User: What is the target?

Expert: It is a putative modified peptide from Xanthomonadaceae, possibly one domain of the full protein. The site is mostly helical, with a few loop residues, and mixes charged and nonpolar side chains. The binder is a nanobody.

User: Here are the sequences, each numbered sequentially, without antibody-specific numbering.

Target: MSSPSHAPLPTDIADRLLELLSTDDAFRQVFQKNPTAALSELGYEPARIQLESQDGPPGQGSAFYCMTSQQLASKEEIIQARKELAGHLAATGNHHVVFCFEAGKIASRVSRK

Starting nanobody: EVQLVESGGGLVQPGGSLRLSCAASGRTSNIYELGWFRQAPGKGRELVASIYSRTGITYYPDSVEGRFTISRDNAKRMVYLQMNSLRAEDTAVYYCAAGVLTPDFGLKLYWGQGTQVTVSS

Computed backbone of the complex, before any changes:
Amino acid sequence: MSSPSHAPLPTDIADRLLELLSTDDAFRQVFQKNPTAALSELGYEPARIQLESQDGPPGQGSAFYCMTSQQLASKEEIIQARKELAGHLAATGNHHVVFCFEAGKIASRVSRK
Amino acid sequence: EVQLVESGGGLVQPGGSLRLSCAASGRTSNIYELGWFRQAPGKGRELVASIYSRTGITYYPDSVEGRFTISRDNAKRMVYLQMNSLRAEDTAVYYCAAGVLTPDFGLKLYWGQGTQVTVSS
Repeated sequence: MSSPSHAPLPTDIADRLLELLSTDDAFRQVFQKNPTAALSELGYEPARIQLESQDGPPGQGSAFYCMTSQQLASKEEIIQARKELAGHLAATGNHHVVFCFEAGKIASRVSRK
Repeated sequence: EVQLVESGGGLVQPGGSLRLSCAASGRTSNIYELGWFRQAPGKGRELVASIYSRTGITYYPDSVEGRFTISRDNAKRMVYLQMNSLRAEDTAVYYCAAGVLTPDFGLKLYWGQGTQVTVSS
């Protein structure tokens, strides 16, 4: 499976994301299944454009596929790793952000270098 | 199963203002996004304003930015479009729309029946 890539998230978008993922059960469900829609409602314009696009199917071809998870990390796990996650989400380049929100995997995915 | 009813359309002179209202009813707790679209004769519908339910963040295309404002009153289940500095090219039927994310992450849109806005000297 090839790693999808994405532009780094603005710091304010990453902070809004992590706040809601650590506090809001309904938002967590949207994010797990459709991170594009979740990012769009945070005001991230590239996600809004992707969500409205007619050019590609939703799912695996999406620009934000790397944020999906089979089991979303718990609120506690996200809270514990929040600073590292925020830095990881805002960093340029491909830092193996593939599936960094998978339960039990955050530390390994964000602690590179 | 969201129902939407628009009101407030009418005839207005260029440079004038108008406020559209949309009453929402039915299963409104699952709304992801509310918005206003318009359709001039012979053209497709175009989005003119939207607001996200969770965050309250708004979006406007360049053609109306600075002139139109969307707002909500959650207690009354109302959505408004304040239209200022109206121009002849704003003449259209205006539709209220509600987007609901389905469990499989499609977006299902519900539409009102529309209200006519005519800008004419």

Expert: All structures and binding effects here are model predictions, so experiments might show something different. Each mutant is compared with its parent, the best design so far.

User: The binder's Phe105, in CDR3, rests against target Val30 and Lys33. How is Phe105Gly predicted to fare?

Expert: Far worse, with no reliable placement on the target. Glycine removes the whole side chain, probably leaving that patch uncovered.

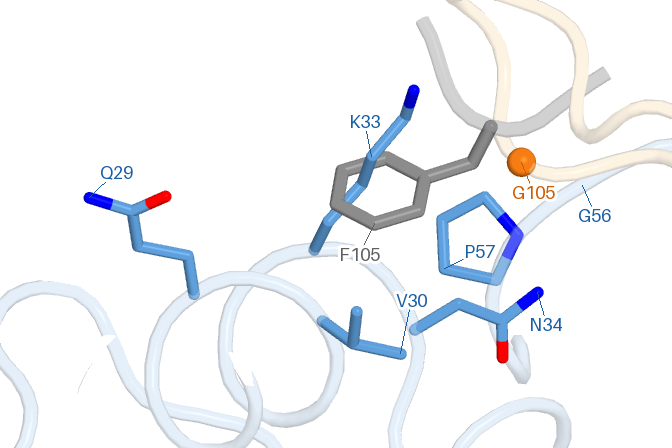
Phe105Gly near target Val30 and Lys33, with the old side chain gray, the new one orange and target residues blue. Here and below, any dashes link polar atoms that lie close in one sampled model; a bond that most other predictions lack is treated as absent in the text.

User: In CDR2, Tyr52 hydrogen-bonds to target Ser40 and touches Glu41, while Arg54 forms salt bridges with target Asp24 and Glu41 and contacts Phe27. Does predicted binding survive Tyr52Phe and Arg54Ser together with Phe105Leu?

Expert: No, it weakens sharply, and the pose is uncertain. A hydroxyl, a charge and a ring go together, so no single edit can be blamed.

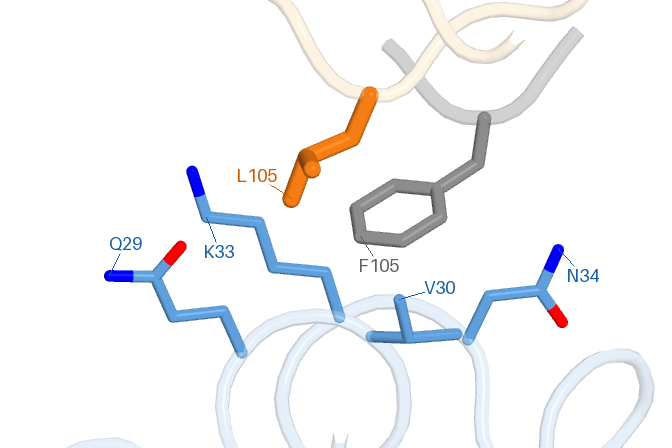
Phe105Leu near target Val30 and Lys33, with the mutant laid onto the parent's pose.

User: Tyr32, in CDR1, hydrogen-bonds to the backbone of target Ala37 and lies against Ala37, Glu41 and Leu51. The binder's Thr55 hydrogen-bonds to the Glu41 backbone. Does combining Tyr32His, Tyr52Val and Thr55Ala leave predicted binding unchanged?

Expert: No, it drops steeply, and no dependable pose emerges. Each edit shrinks a side chain and removes a hydroxyl, which plausibly undoes the hydrogen bonding along this helix.

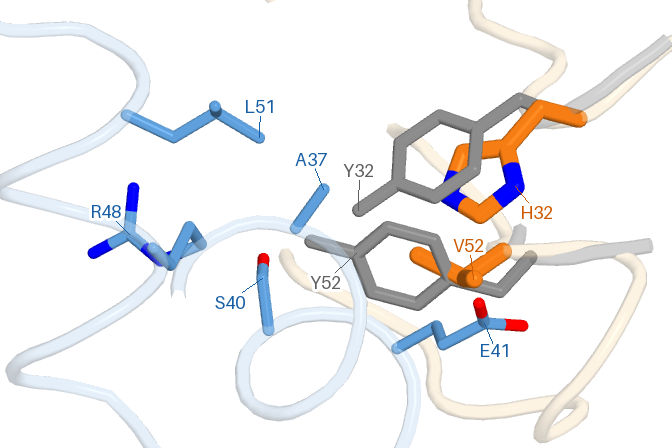
Tyr32His and Tyr52Val near target Ala37, Ser40 and Glu41, with the mutant laid onto the parent's pose.

User: How does Tyr52Phe alone, beside target Ser40 and Glu41, compare with the parent?

Expert: It is predicted to fare far worse, without a trustworthy pose. Only the hydroxyl is gone, suggesting that the hydrogen bond to Ser40 matters and the ring is not enough.

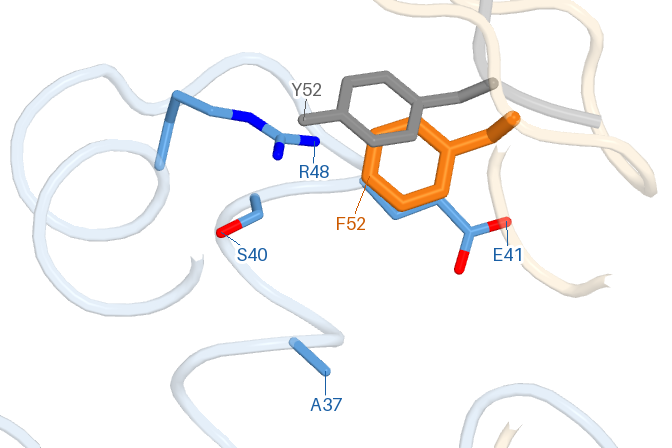
Tyr52Phe beside target Ser40 and Glu41.

User: Ile57, in CDR2, sits against target Leu42 and Gly43. Does modelled binding survive Ile57Leu intact?

Expert: No, it weakens greatly, and the placement becomes unclear. Leucine is the same size but branches farther from the backbone, so shape may matter, though the contacts do not explain so large a loss.

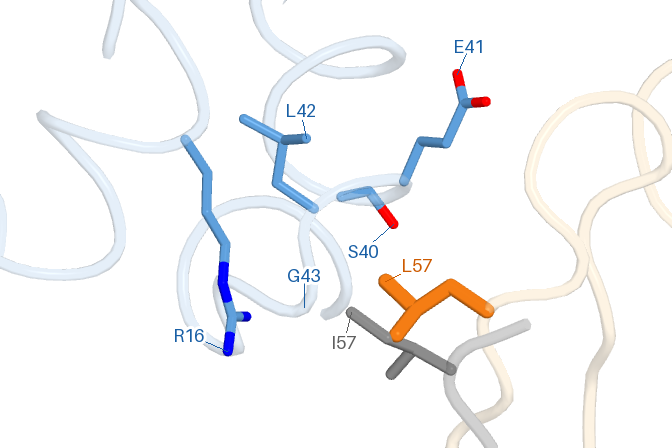
Ile57Leu beside target Leu42 and Gly43.

User: Back at the ring against target Val30 and Lys33, does Phe105Tyr leave predicted binding unchanged?

Expert: No, it falls a long way, with no convincing pose. The added hydroxyl may lack room or a hydrogen-bond partner there.

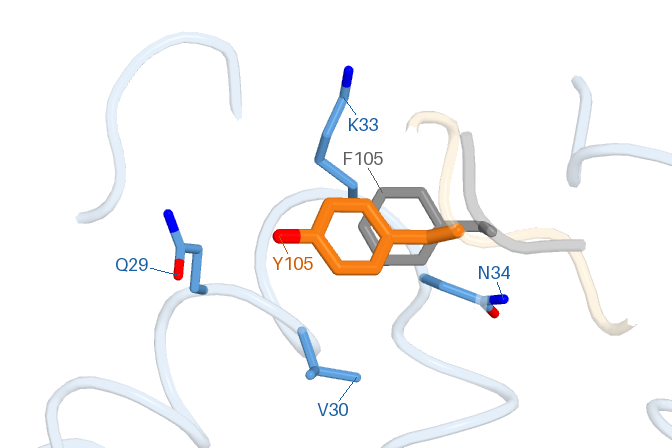
Phe105Tyr near target Gln29, Val30 and Lys33.

User: The binder's Tyr59 lies against target Arg48. How does Tyr59Leu fare?

Expert: Far worse in the prediction, and its pose is unresolved. An aromatic face can interact favorably with arginine's flat, charged end, which leucine probably cannot mimic.

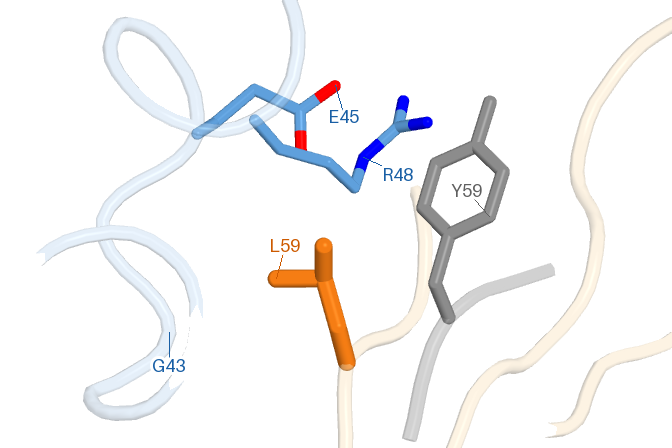
Tyr59Leu beside target Arg48.

User: The binder's Leu34 in CDR1, and Pro103 and Leu109 in CDR3, make no steady target contact. Does predicted binding survive Leu34Met, Pro103Glu and Leu109Arg together?

Expert: Yes, and it improves, so this mutant becomes the parent. Arg109 forms a salt bridge with target Glu52, and the binder's Leu101 now meets target Val30. Met34 and Glu103 still have no lasting contact. The new charge pair is a plausible reason, but no mutant isolates it.

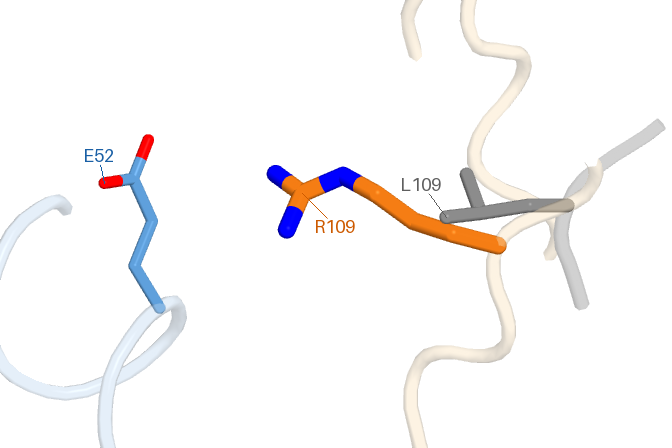
Leu109Arg beside target Glu52.

User: In this parent, Arg54 pairs with target Asp24 and Glu41 and touches Ala26 and Phe27. Does Arg54Ile leave computed binding unchanged?

Expert: No, it goes far down. Ile54 nestles against target Ala26, Phe27 and Val30, but the salt bridges vanish. Other contacts shift too: the binder's Tyr32 reaches target Val30, while Phe105 leaves target Gln29 and Val30. Nonpolar contact apparently cannot replace the charge pairing.

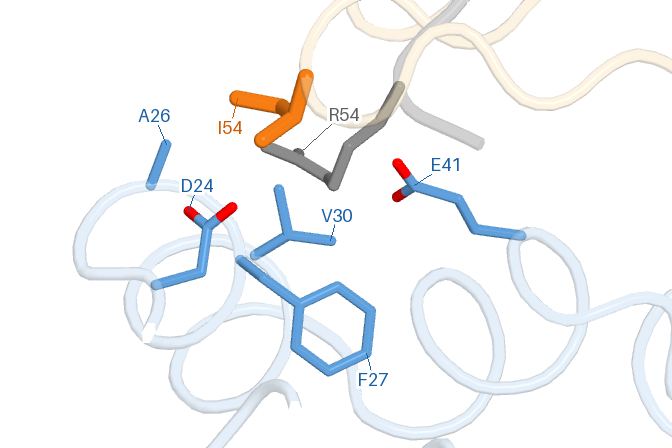
Arg54Ile among target Asp24, Ala26, Phe27, Val30 and Glu41.

User: The binder's Tyr52 bonds to target Ser40, Gly106 grazes target Gly56, and Arg109 pairs with target Glu52. How do Tyr52Arg, Gly106Pro and Arg109Lys fare together?

Expert: They are predicted to fare far worse, with no settled pose. Losing tyrosine fits the Tyr52Phe result, but proline could also distort CDR3, and lysine has a shorter reach than arginine.

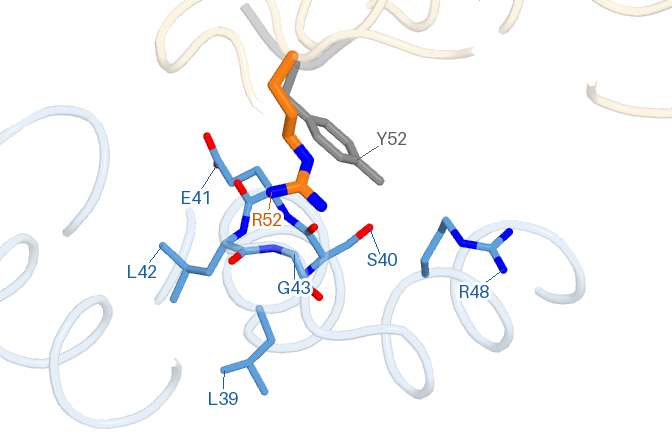
Tyr52Arg near target Ser40, Glu41 and Arg48, with the mutant laid onto the parent's pose.

User: The parent's Phe105 touches target Gln29, Val30 and Lys33, and its backbone hydrogen-bonds to target Asn34. Arg54 and Ile57 keep their contacts. Does predicted binding survive Arg54Ser, Ile57Asn and Phe105Leu?

Expert: No, it weakens severely. Ser54 makes only faint contacts, Asn57 just brushes target Glu41, and Leu105 keeps only the backbone bond. Thr55 also loses its hydrogen bond to the target. The damage is probably spread across several positions.

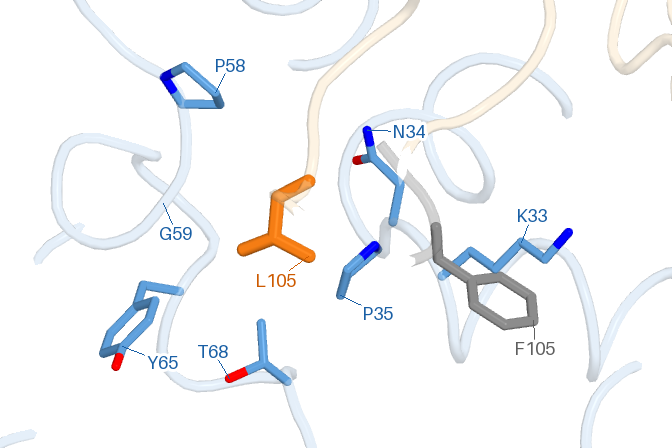
Phe105Leu near target Lys33 and Asn34, with the parent laid onto the mutant's pose.

User: Does Tyr32Glu, at the tyrosine touching target Ala37, Glu41 and Leu51, leave modelled binding unchanged?

Expert: No, it declines sharply, and the pose cannot be trusted. Glutamate likely loses the ring's nonpolar contacts while bringing a negative charge near Glu41.

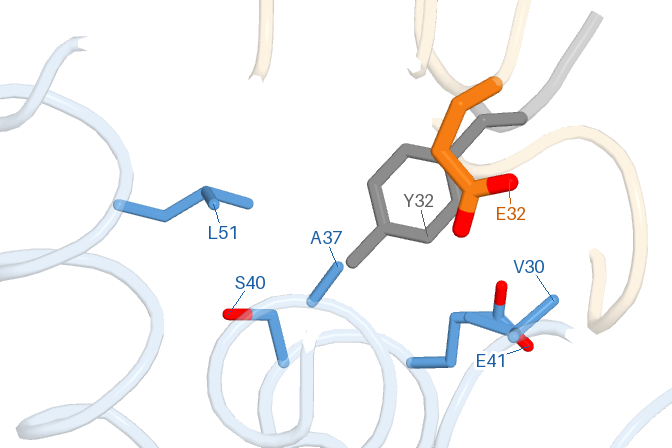
Tyr32Glu near target Ala37, Glu41 and Leu51.

User: How does Phe105Gly fare in the present parent, where the ring touches target Gln29, Val30 and Lys33?

Expert: Worse, by prediction, though a pose is found this time. Gly105 keeps the backbone bond to target Asn34, which needs no side chain. The binder's Glu33, Ser50 and Tyr52 gain polar contacts with target Arg48, while Tyr32 and Thr55 lose contacts with target Glu41, and Ile57 with target Leu42. The ring seems to help hold the whole nanobody in position.

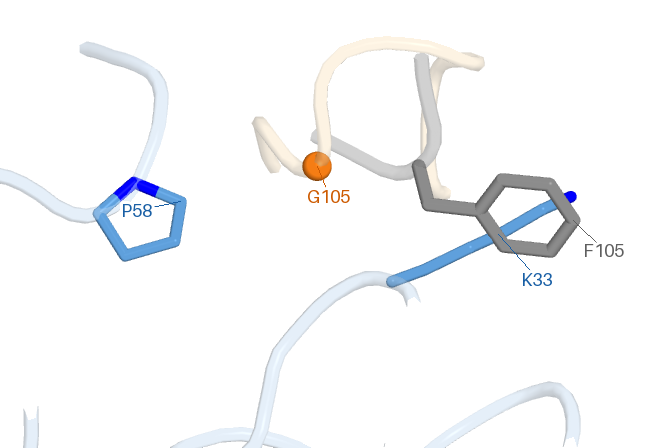
Phe105Gly near target Lys33 and Pro58, with the parent laid onto the mutant's pose.

User: The binder's Gly106 only skims target Gly56. Does predicted binding survive Gly106Thr intact?

Expert: Yes, and it improves, making this the new parent. Thr106 now rests against Gly56. Its small side chain probably fills a gap beside that target loop, and may also make CDR3 less flexible.

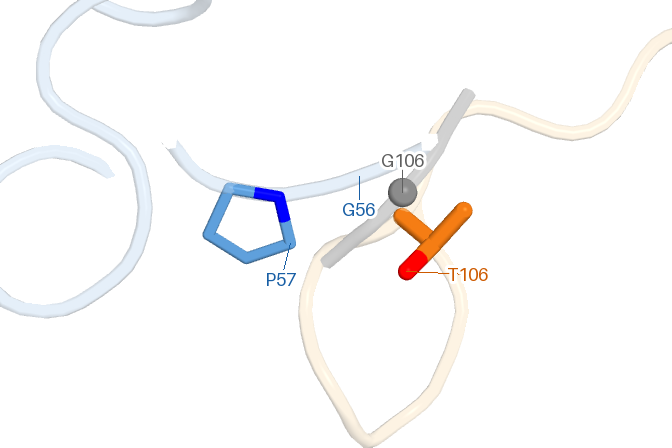
Gly106Thr beside target Gly56 and Pro57.

User: Arg54 still pairs with target Asp24 and Glu41 and touches Phe27. Does Arg54Leu leave predicted binding unchanged?

Expert: No, it drops far, with no credible pose. Like isoleucine, leucine offers nonpolar bulk but no charge, which probably leaves those acidic residues without a partner.

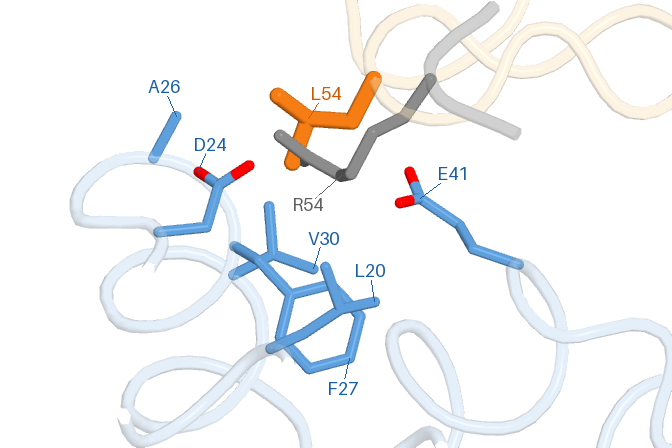
Arg54Leu near target Asp24, Phe27 and Glu41.

User: And how does Arg54Ser alone fare at that same acidic spot?

Expert: Far worse in the prediction, again without a clear placement. Serine is polar but short and neutral, suggesting that the position needs reach and positive charge.

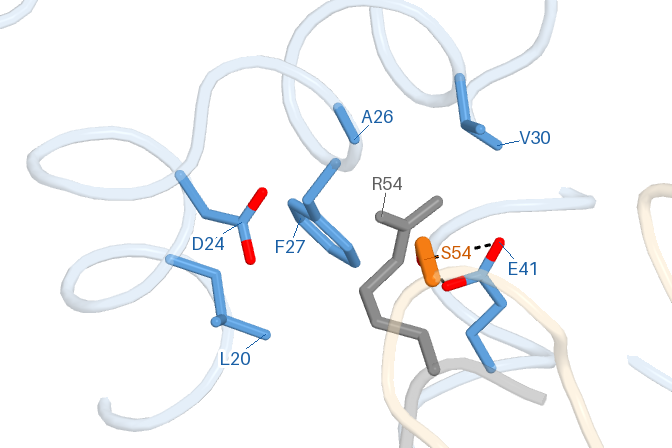
Arg54Ser near target Asp24, Phe27 and Glu41.

User: Which design is best overall?

Expert: The one carrying Leu34Met, Pro103Glu, Gly106Thr and Leu109Arg. It is predicted to bind far better than the start, with moderate confidence in the interface.

Final nanobody: EVQLVESGGGLVQPGGSLRLSCAASGRTSNIYEMGWFRQAPGKGRELVASIYSRTGITYYPDSVEGRFTISRDNAKRMVYLQMNSLRAEDTAVYYCAAGVLTEDFTLKRYWGQGTQVTVSS

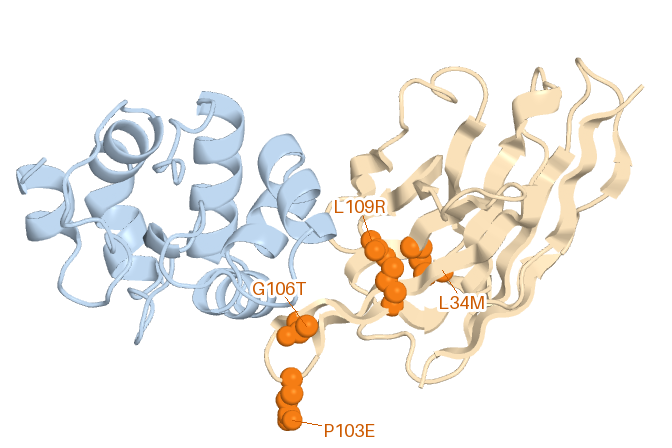
The final complex, with the target pale blue, the binder pale orange and side chains that differ from the start as orange spheres.

User: What does this target want from a binder?

Expert: The predictions favor keeping the CDR1 and CDR2 contacts. That means Arg54 for target Asp24 and Glu41, Tyr52 with its hydroxyl for target Ser40, and Tyr32 against target Ala37 and Leu51. They also favor Ile57 at target Leu42 and Gly43, and Tyr59 at target Arg48, where it also hydrogen-bonds in the final design. Thr55 bonds to the target's Glu41 backbone but is never edited alone.

In CDR3, they favor phenylalanine at 105 against target Gln29, Val30 and Lys33, and threonine at 106 against target Gly56. Arg109 opposite target Glu52 looks useful, although it arrives with other edits. The binder's Leu101 adds nonpolar contact with target Val30 and Ala37, and Leu107 with target Leu51. Its Glu33 sits near the like-charged target Glu52, a possible weakness left untested.

The predictions argue against a neutral residue at binder position 54, an acidic one at 32, and removing the ring at 59 or 105. Even the close substitutions Tyr52Phe, Ile57Leu and Phe105Tyr are costly. The predicted gains come from positions that start with little or no target contact.